# Designing a nanobody against bacterial ACBP

The target is a bacterial acyl-CoA-binding protein, ACBP.

Target sequence: MVTDQEFQQAVSQSQQLSKRPSNEELLKLYALYKQATEGDVKGERPGGFDFKAMAKYGAWEEQKGKSAEQAKQEYVALVSGLQQRLG

Starting nanobody, numbered sequentially along the chain: QVQLVESGGGLVQPGGSLRLSCAASGFISRIYAIGWYRQAPGKQRELVARFTIARGINYADSVKGRFTISGDNAKNTVYLQMNSLKPEDTAVYYCNALLRLSPGSRRYYDYWGQGTQVTVSS

Predicted structure:
């Protein structure tokens, strides 16, 4: 079980990686952060073909149903793995 | 249902550029993936570029750095910008969309345009 302090530390560390994560990894970090802090995805899917907005919405939607606690745990684990690989 | 209409194909010299358009209509709010495939004579249809919701954009290795897929929110249109064209890029290019009617559905539908010919020849 992660503390709020551990979660906030991971958020800071994700912004200080020596190498840039892949776009898929960045979307996963975004999605878990939103799930952890705002809960299930809200609103309707973005219209048209705004790929960035669609990807963000879809990534967040895939986290639907996770508790804030579970999302924080997964976020911290993802950042830890990224730090080991990307510094 | 979704309808896909490609345009922008043509004859171009090696090193040239073309921009393909795929205009989508119908039930587009449920599109899960949309992109471009191509089929050269005597070959199997192959992926060129595809946007997948939640996964982002993927390109075939043979086109990375030369082709760019993008979308136009205002026109419900997906584009393929093709630069530095080679004779090997000669093919019929198809727009493809994969729809999922609900997030939990195991059922999805595959829609194709009729294709647009791209010919790269000196």
């Amino acid at each position: 079980m992660v503390t709020d302090q551990e979660f906030q530390q991971a958020v800071s560390q994700s912004q200080q990686l020596s190498k840039r994560p892949s776009n898929e990894e960045l979307l996963k970090l975004y999605a878990l952060y939103k799930q952890a802090t705002e809960g299930d995805v809200k609103g309707e899917r973005p219209g048209g073909f705004d790929f960035k907005a669609m990807a963000k919405y879809g990534a967040w939607e895939e986290q639907k149903g996770k508790s804030a606690e579970q999302a924080k745990q997964e976020y911290v684990a993802l950042v830890s793995g990224l730090q080991q690989r990307l510094g | 249902q979704v309808q896909l209409v490609e345009s922008g194909g043509g004859l171009v010299q090696p090193g040239g550029s073309l921009r393909l358009s795929c205009a989508a209509s119908g039930f587009i709010s449920r599109i899960y993936a949309i992109g471009w495939y191509r089929q050269a004579p005597g070959k199997q249809r192959e992926l060129v570029a595809r946007f997948t919701i939640a996964r982002g954009i993927n390109y075939a290795d043979s086109v990375k750095g030369r082709f760019t897929i993008s979308g136009d929110n205002a026109k419900n249109t997906v584009y393929l910008q093709m630069n530095s064209l080679k004779p090997e890029d000669t093919a019929v290019y198809y727009c493809n969309a994969l729809l999922r009617l609900s997030p939990g559905s195991r059922r999805y539908y595959d829609y194709w345009g009729q294709g647009t010919q791209v010919t790269v020849s000196s």

Every structure here, and every gain, loss or lack of change, is a computational estimate rather than a measurement.

## The CDR2 loop

The binder's R55 forms a salt bridge with the target's E62. Is predicted binding better after R to P at position 55, or not? Not. It's worse, and the design has no reliable pose. Proline removes the positive charge and restricts the backbone, and either could be the cause.

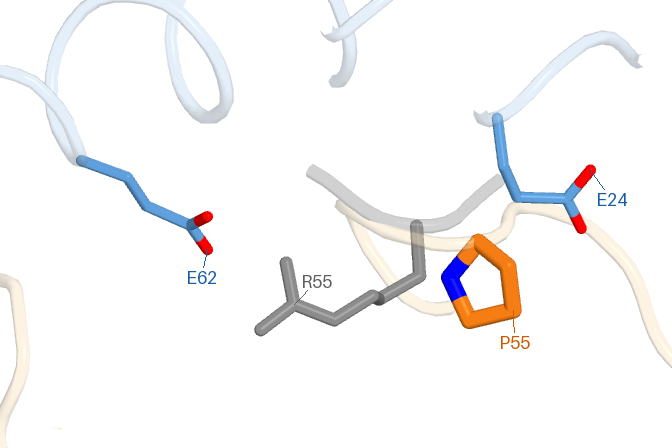
R to P at position 55 near the target's E24 and E62, with the old side chain gray, the new one orange and target residues blue. Here and below, any dashes link polar atoms that lie close in one sampled model; only those that persist from model to model count as bonds in the text.

The binder's F51 rests against the target's own F51, M54 and A55, while the binder's I53 touches R45, M54 and G58. Are F to Y at position 51 and I to L at position 53 together predicted to strengthen or weaken binding? To weaken it greatly, leaving the placement uncertain. An added hydroxyl or a shifted branch might disturb close packing, but the two cannot be separated here.

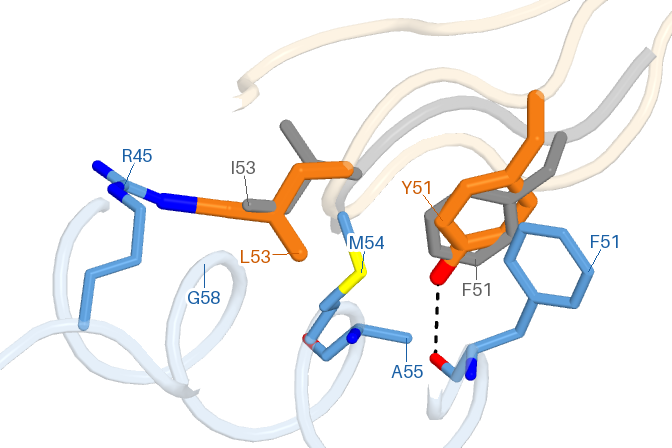
F to Y at position 51 and I to L at position 53, with the target's R45, F51, M54, A55 and G58.

Should we expect F to I at position 51 alone, replacing that ring against the target's F51, M54 and A55, to leave binding intact or change it? Change it, much for the worse, and no dependable complex emerges. Both residues are hydrophobic, so shape probably matters more than oiliness.

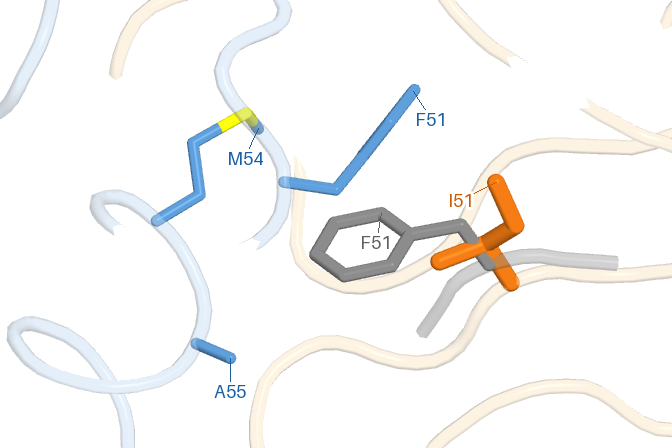
F to I at position 51, with the target's F51, M54 and A55.

## Across the three CDR loops

In CDR1, the binder's S29 makes a backbone hydrogen bond to the target's R45. Does S to W at position 29 compromise predicted recognition? Yes, it does, and the pose becomes uncertain. Tryptophan can form the same backbone bond, so its large ring is the likelier obstacle.

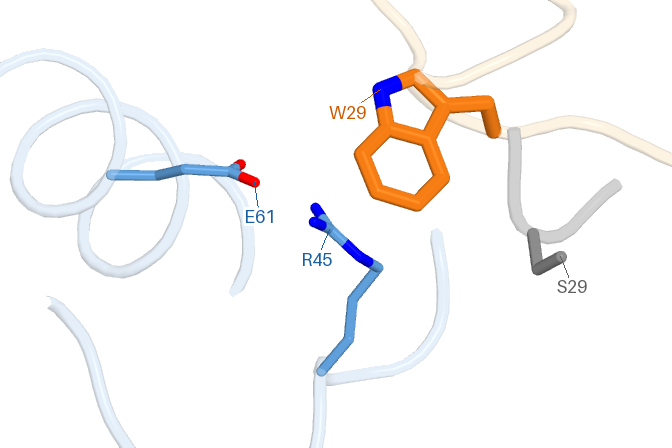
S to W at position 29, with the target's R45 and E61.

The starting sequence is still the working design, with its F51 on the target's F51, M54 and A55, and its A54 on G58 and E62. Is modelled binding better after F to S at position 51 and A to G at position 54, or not? Better, yes, and this becomes the working design.

The binder's S51 touches only the target's F51, and G54 makes a backbone-to-backbone hydrogen bond with the target's M54. In the binder's framework, N73 trades the target's D50 for G47 and F49, and N76 also reaches F49. Smaller residues may let the loop settle closer, though neither edit can take the credit alone.

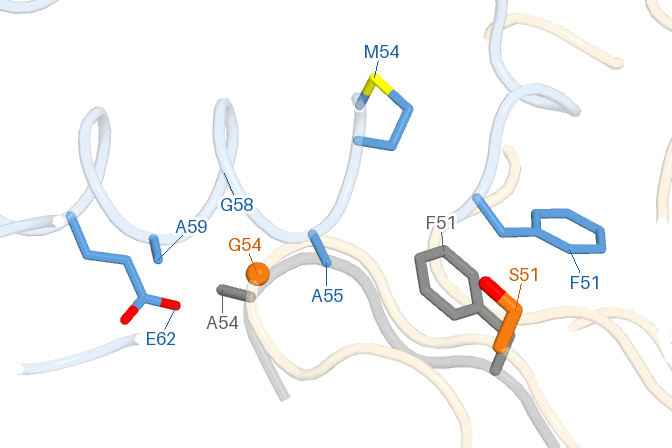
F to S at position 51 and A to G at position 54, with the target's F51, M54, A55, G58, A59 and E62.

In CDR3, the binder's L101 has no lasting contact with the target. Is L to A at position 101 predicted to strengthen or weaken binding? Neither; it stays about the same. Alanine makes no lasting contact either, suggesting that this side chain contributes little. The working design keeps leucine.

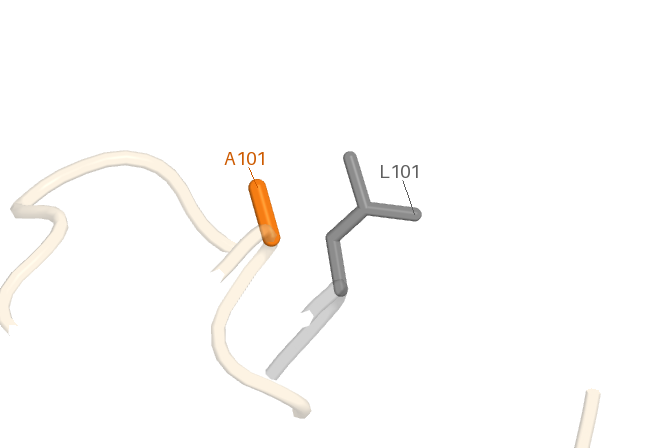
L to A at position 101, with no target residue close enough to be drawn.

The binder's S51 lies against the target's F51, and R55 pairs with E62. Should we expect S to T at position 51 and R to S at position 55 to leave binding intact, or change it? Change it, sharply for the worse, with no trustworthy pose. Threonine adds a branch while serine gives up the charge needed for the salt bridge, and either might be responsible.

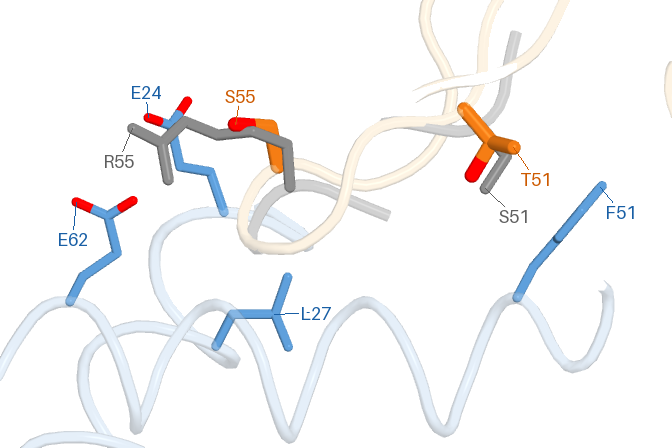
S to T at position 51 and R to S at position 55, with the target's E24, L27, F51 and E62.

## Beside the target's F49 and F51

The binder's I57 also leans on the target's F51. Does I to N at position 57 compromise predicted recognition? Yes, severely. Asparagine only grazes the ring, and its polar amide is probably a poor substitute for a hydrocarbon surface against phenylalanine.

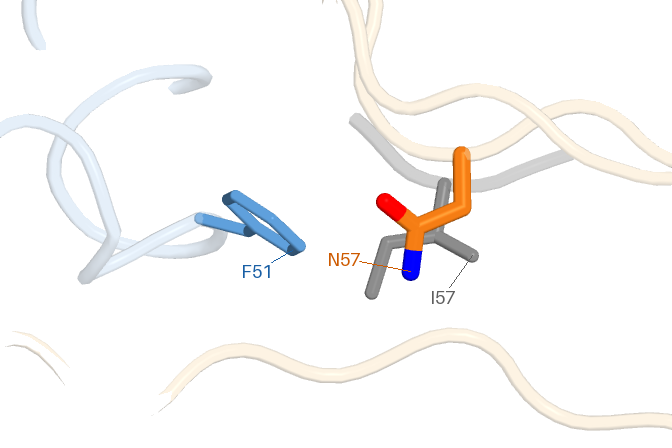
I to N at position 57, with the target's F51.

The binder's I34 touches both F49 and F51 of the target. Is computed binding better after I to V at position 34, or not? Better, yes, by a wide margin, and valine joins the working design.

V34 keeps the contact with the target's F51 but loses F49, while the binder's I31 gains G48. Valine is still hydrophobic and just one carbon smaller, so it may relieve crowding, though these contacts hardly explain so large a gain.

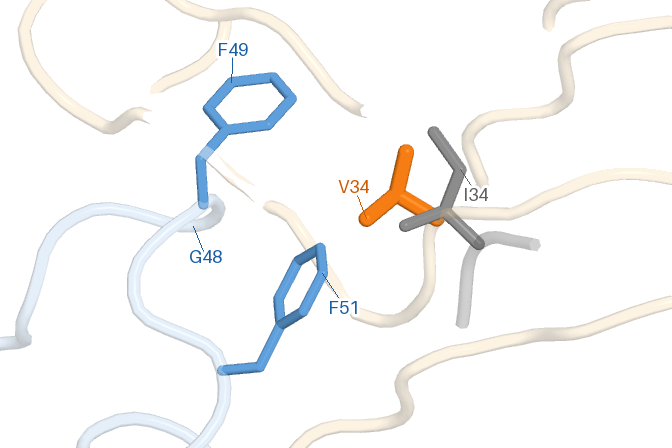
I to V at position 34, with the target's G48, F49 and F51.

## Around the target's R45 and M54

The binder's I53 now sits against the target's M54 and G58. Is I to T at position 53 predicted to strengthen or weaken binding? To weaken it. Threonine holds on to M54 but loses G58, and the binder's I31 loses its backbone hydrogen bond to the target's R45. A shorter, more polar side chain seems to fill this space less well.

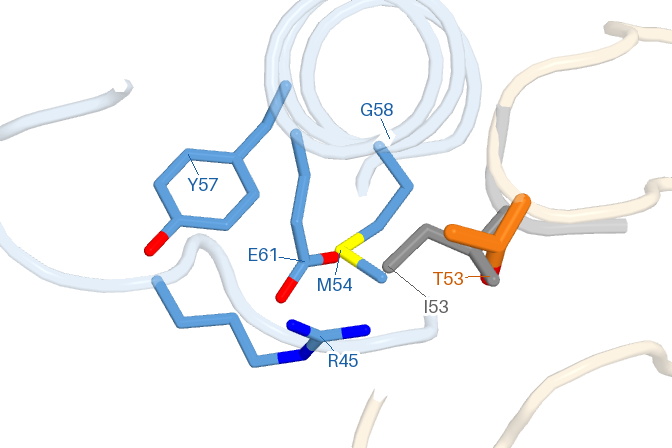
I to T at position 53, with the target's R45, M54, Y57, G58 and E61.

The binder's R30 only brushes the target's R45, while G54 bonds to the backbone of M54. Should we expect R to I at position 30 and G to Y at position 54 to leave binding intact, or change it? Change it, greatly for the worse, and the complex can no longer be placed reliably. Tyrosine may not fit where the backbones meet, although the edit at position 30 could also contribute.

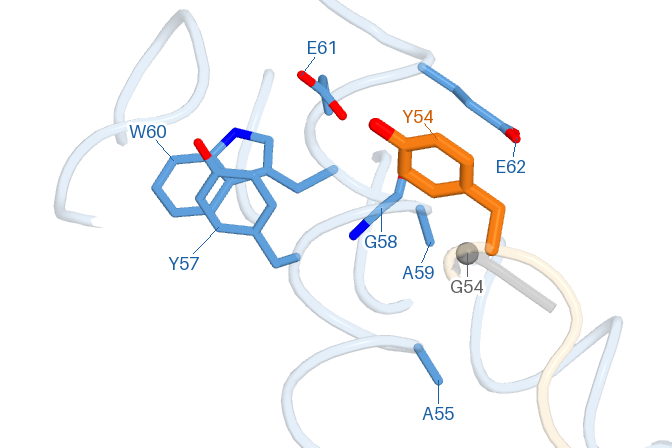
G to Y at position 54, laid onto the earlier design's pose, with the target's A55 and Y57 through E62.

The binder's Y32 makes no consistent contact with the target. Does Y to N at position 32 compromise predicted recognition? No, recognition improves, and the edit enters the working design.

N32 forms a hydrogen bond to the target's R45, plausibly because its amide oxygen is a good acceptor for arginine. The binder's S29 recovers its backbone bond to R45, which had lapsed, and V34 now reaches F49. The binder's N73 regains D50 while losing a hydrogen bond to the backbone of the target's G48.

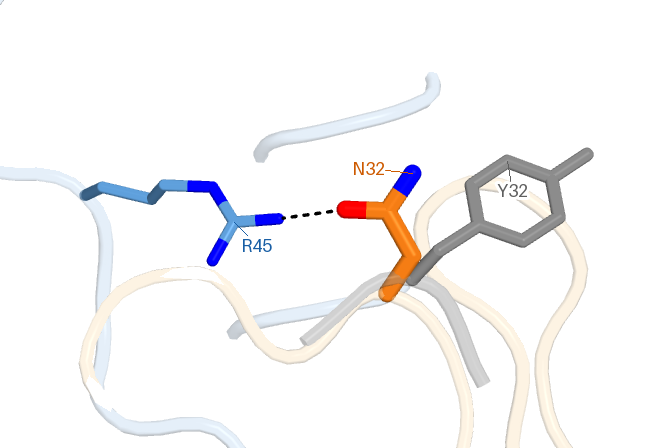
Y to N at position 32, with the target's R45.

The binder's I31 bonds through its backbone to the target's R45 and covers G48 and F49, while G56 scarcely reaches A55. Is predicted binding better after I to T at position 31 and G to K at position 56, or not? Not. It's far worse.

T31 keeps R45 and G48 but loses F49, which the binder's I28 now touches. K56 gains a salt bridge with the target's E24, and the binder's R100 comes close to the like-charged R45. Lost packing, repulsion or a stiffer loop could each outweigh the new bridge, so neither edit can be singled out.

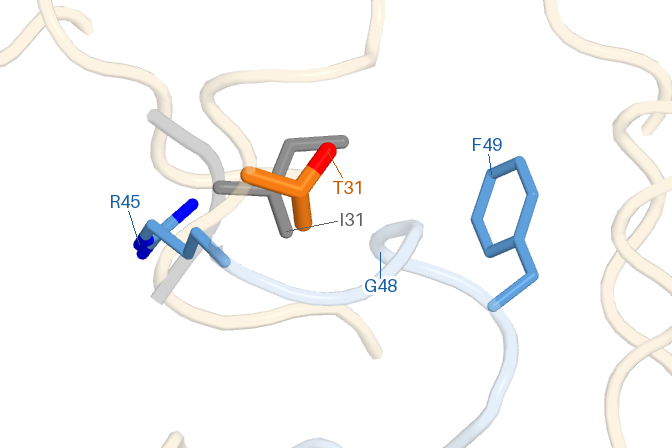
I to T at position 31, with the target's R45, G48 and F49.

The binder's S29 still has its backbone bond to the target's R45. Is S to Q at position 29 predicted to strengthen or weaken binding? Neither; it stays about the same, and the working design retains serine. The bond survives, as suits a main-chain contact. Flexible glutamine is apparently easier to accommodate than tryptophan was.

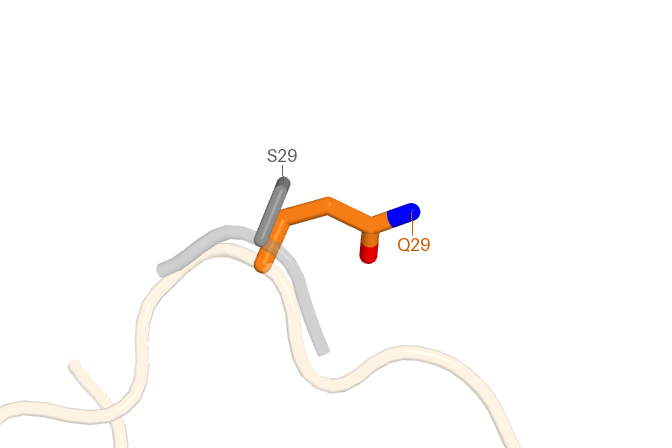
S to Q at position 29, with no target residue near enough to be drawn.

## CDR2 against the target's helical surface

The binder's S51 remains in contact with the target's F51. Should we expect S to W at position 51 to leave binding intact, or change it? Change it, heavily for the worse, with no convincing pose. The largest side chain probably cannot fit in this arrangement of the loop.

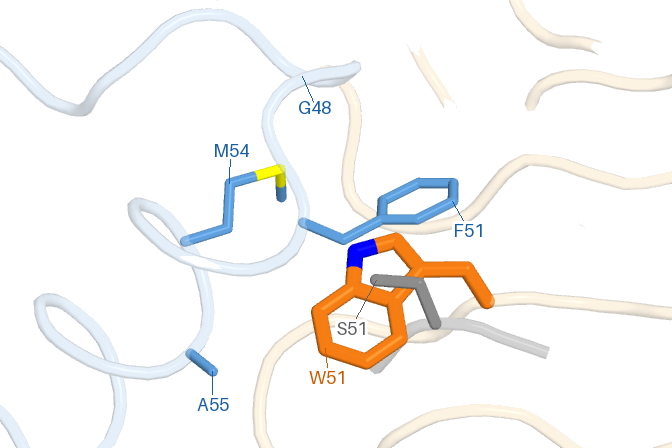
S to W at position 51, with the target's G48, F51, M54 and A55.

With the binder's S51 on the target's F51 and its N58 making no stable contact, do S to F at position 51 and N to T at position 58 compromise predicted recognition? Yes, severely, and the pose is unreliable. The starting design accommodated phenylalanine here, so later edits may have closed that space, or threonine may disturb the loop.

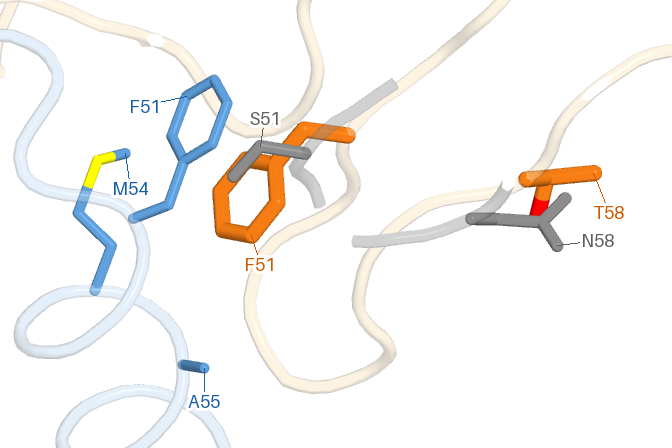
S to F at position 51 and N to T at position 58, with the target's F51, M54 and A55.

The binder's I53 contacts the target's M54 and G58, and G56 just skims A55. Is modelled binding better after I to L at position 53 and G to H at position 56, or not? Not. It's much worse, with no settled placement. Leucine at 53 and replacement of G56 have each appeared in another poor design, but neither is ever tested alone.

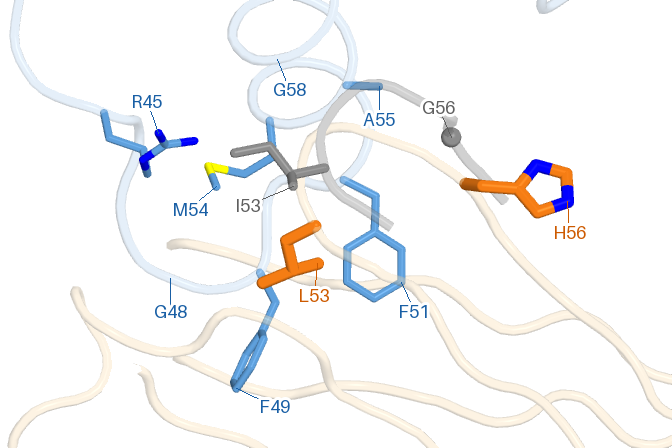
I to L at position 53 and G to H at position 56, with the target's R45, G48, F49, F51, M54, A55 and G58.

## What the target wants from a binder

The best design carries Y to N at position 32, I to V at position 34, F to S at position 51 and A to G at position 54. It is predicted to bind far better than the start, with a confidently modelled interface.

Final sequence: QVQLVESGGGLVQPGGSLRLSCAASGFISRINAVGWYRQAPGKQRELVARSTIGRGINYADSVKGRFTISGDNAKNTVYLQMNSLKPEDTAVYYCNALLRLSPGSRRYYDYWGQGTQVTVSS

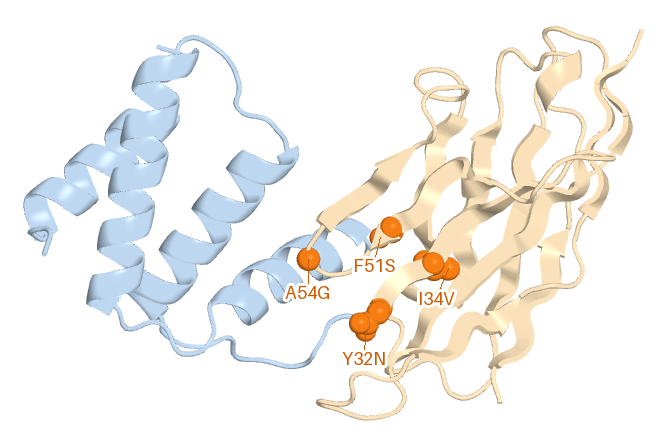
The final complex, with the target pale blue, the binder pale orange and side chains that differ from the start as orange spheres.

The predictions favor a close, largely hydrophobic fit around the target's F49 and F51. The binder's A24, I31, N73 and N76 meet F49, its S51, I57 and I69 meet F51, and V34 and V78 touch both, so the framework shares the work with the loops. Position 34 does better with valine than isoleucine, and position 57 with isoleucine than asparagine.

Along the target's helix, they favor small residues at binder positions 51 and 54 as a pair, with isoleucine at 53 against M54 and G58. Polar contacts complete the site: the binder's N32 and the backbone at 29 and 31 engage the target's R45, and R55 pairs with E62.

The predictions argue against tryptophan at binder positions 29 and 51, and against polar replacements for I53 and I57. Replacing I31, G54, R55 or G56 also looks risky, though that evidence comes mostly from paired edits. Glutamine at 29 and alanine at 101 appear tolerated, without any predicted gain.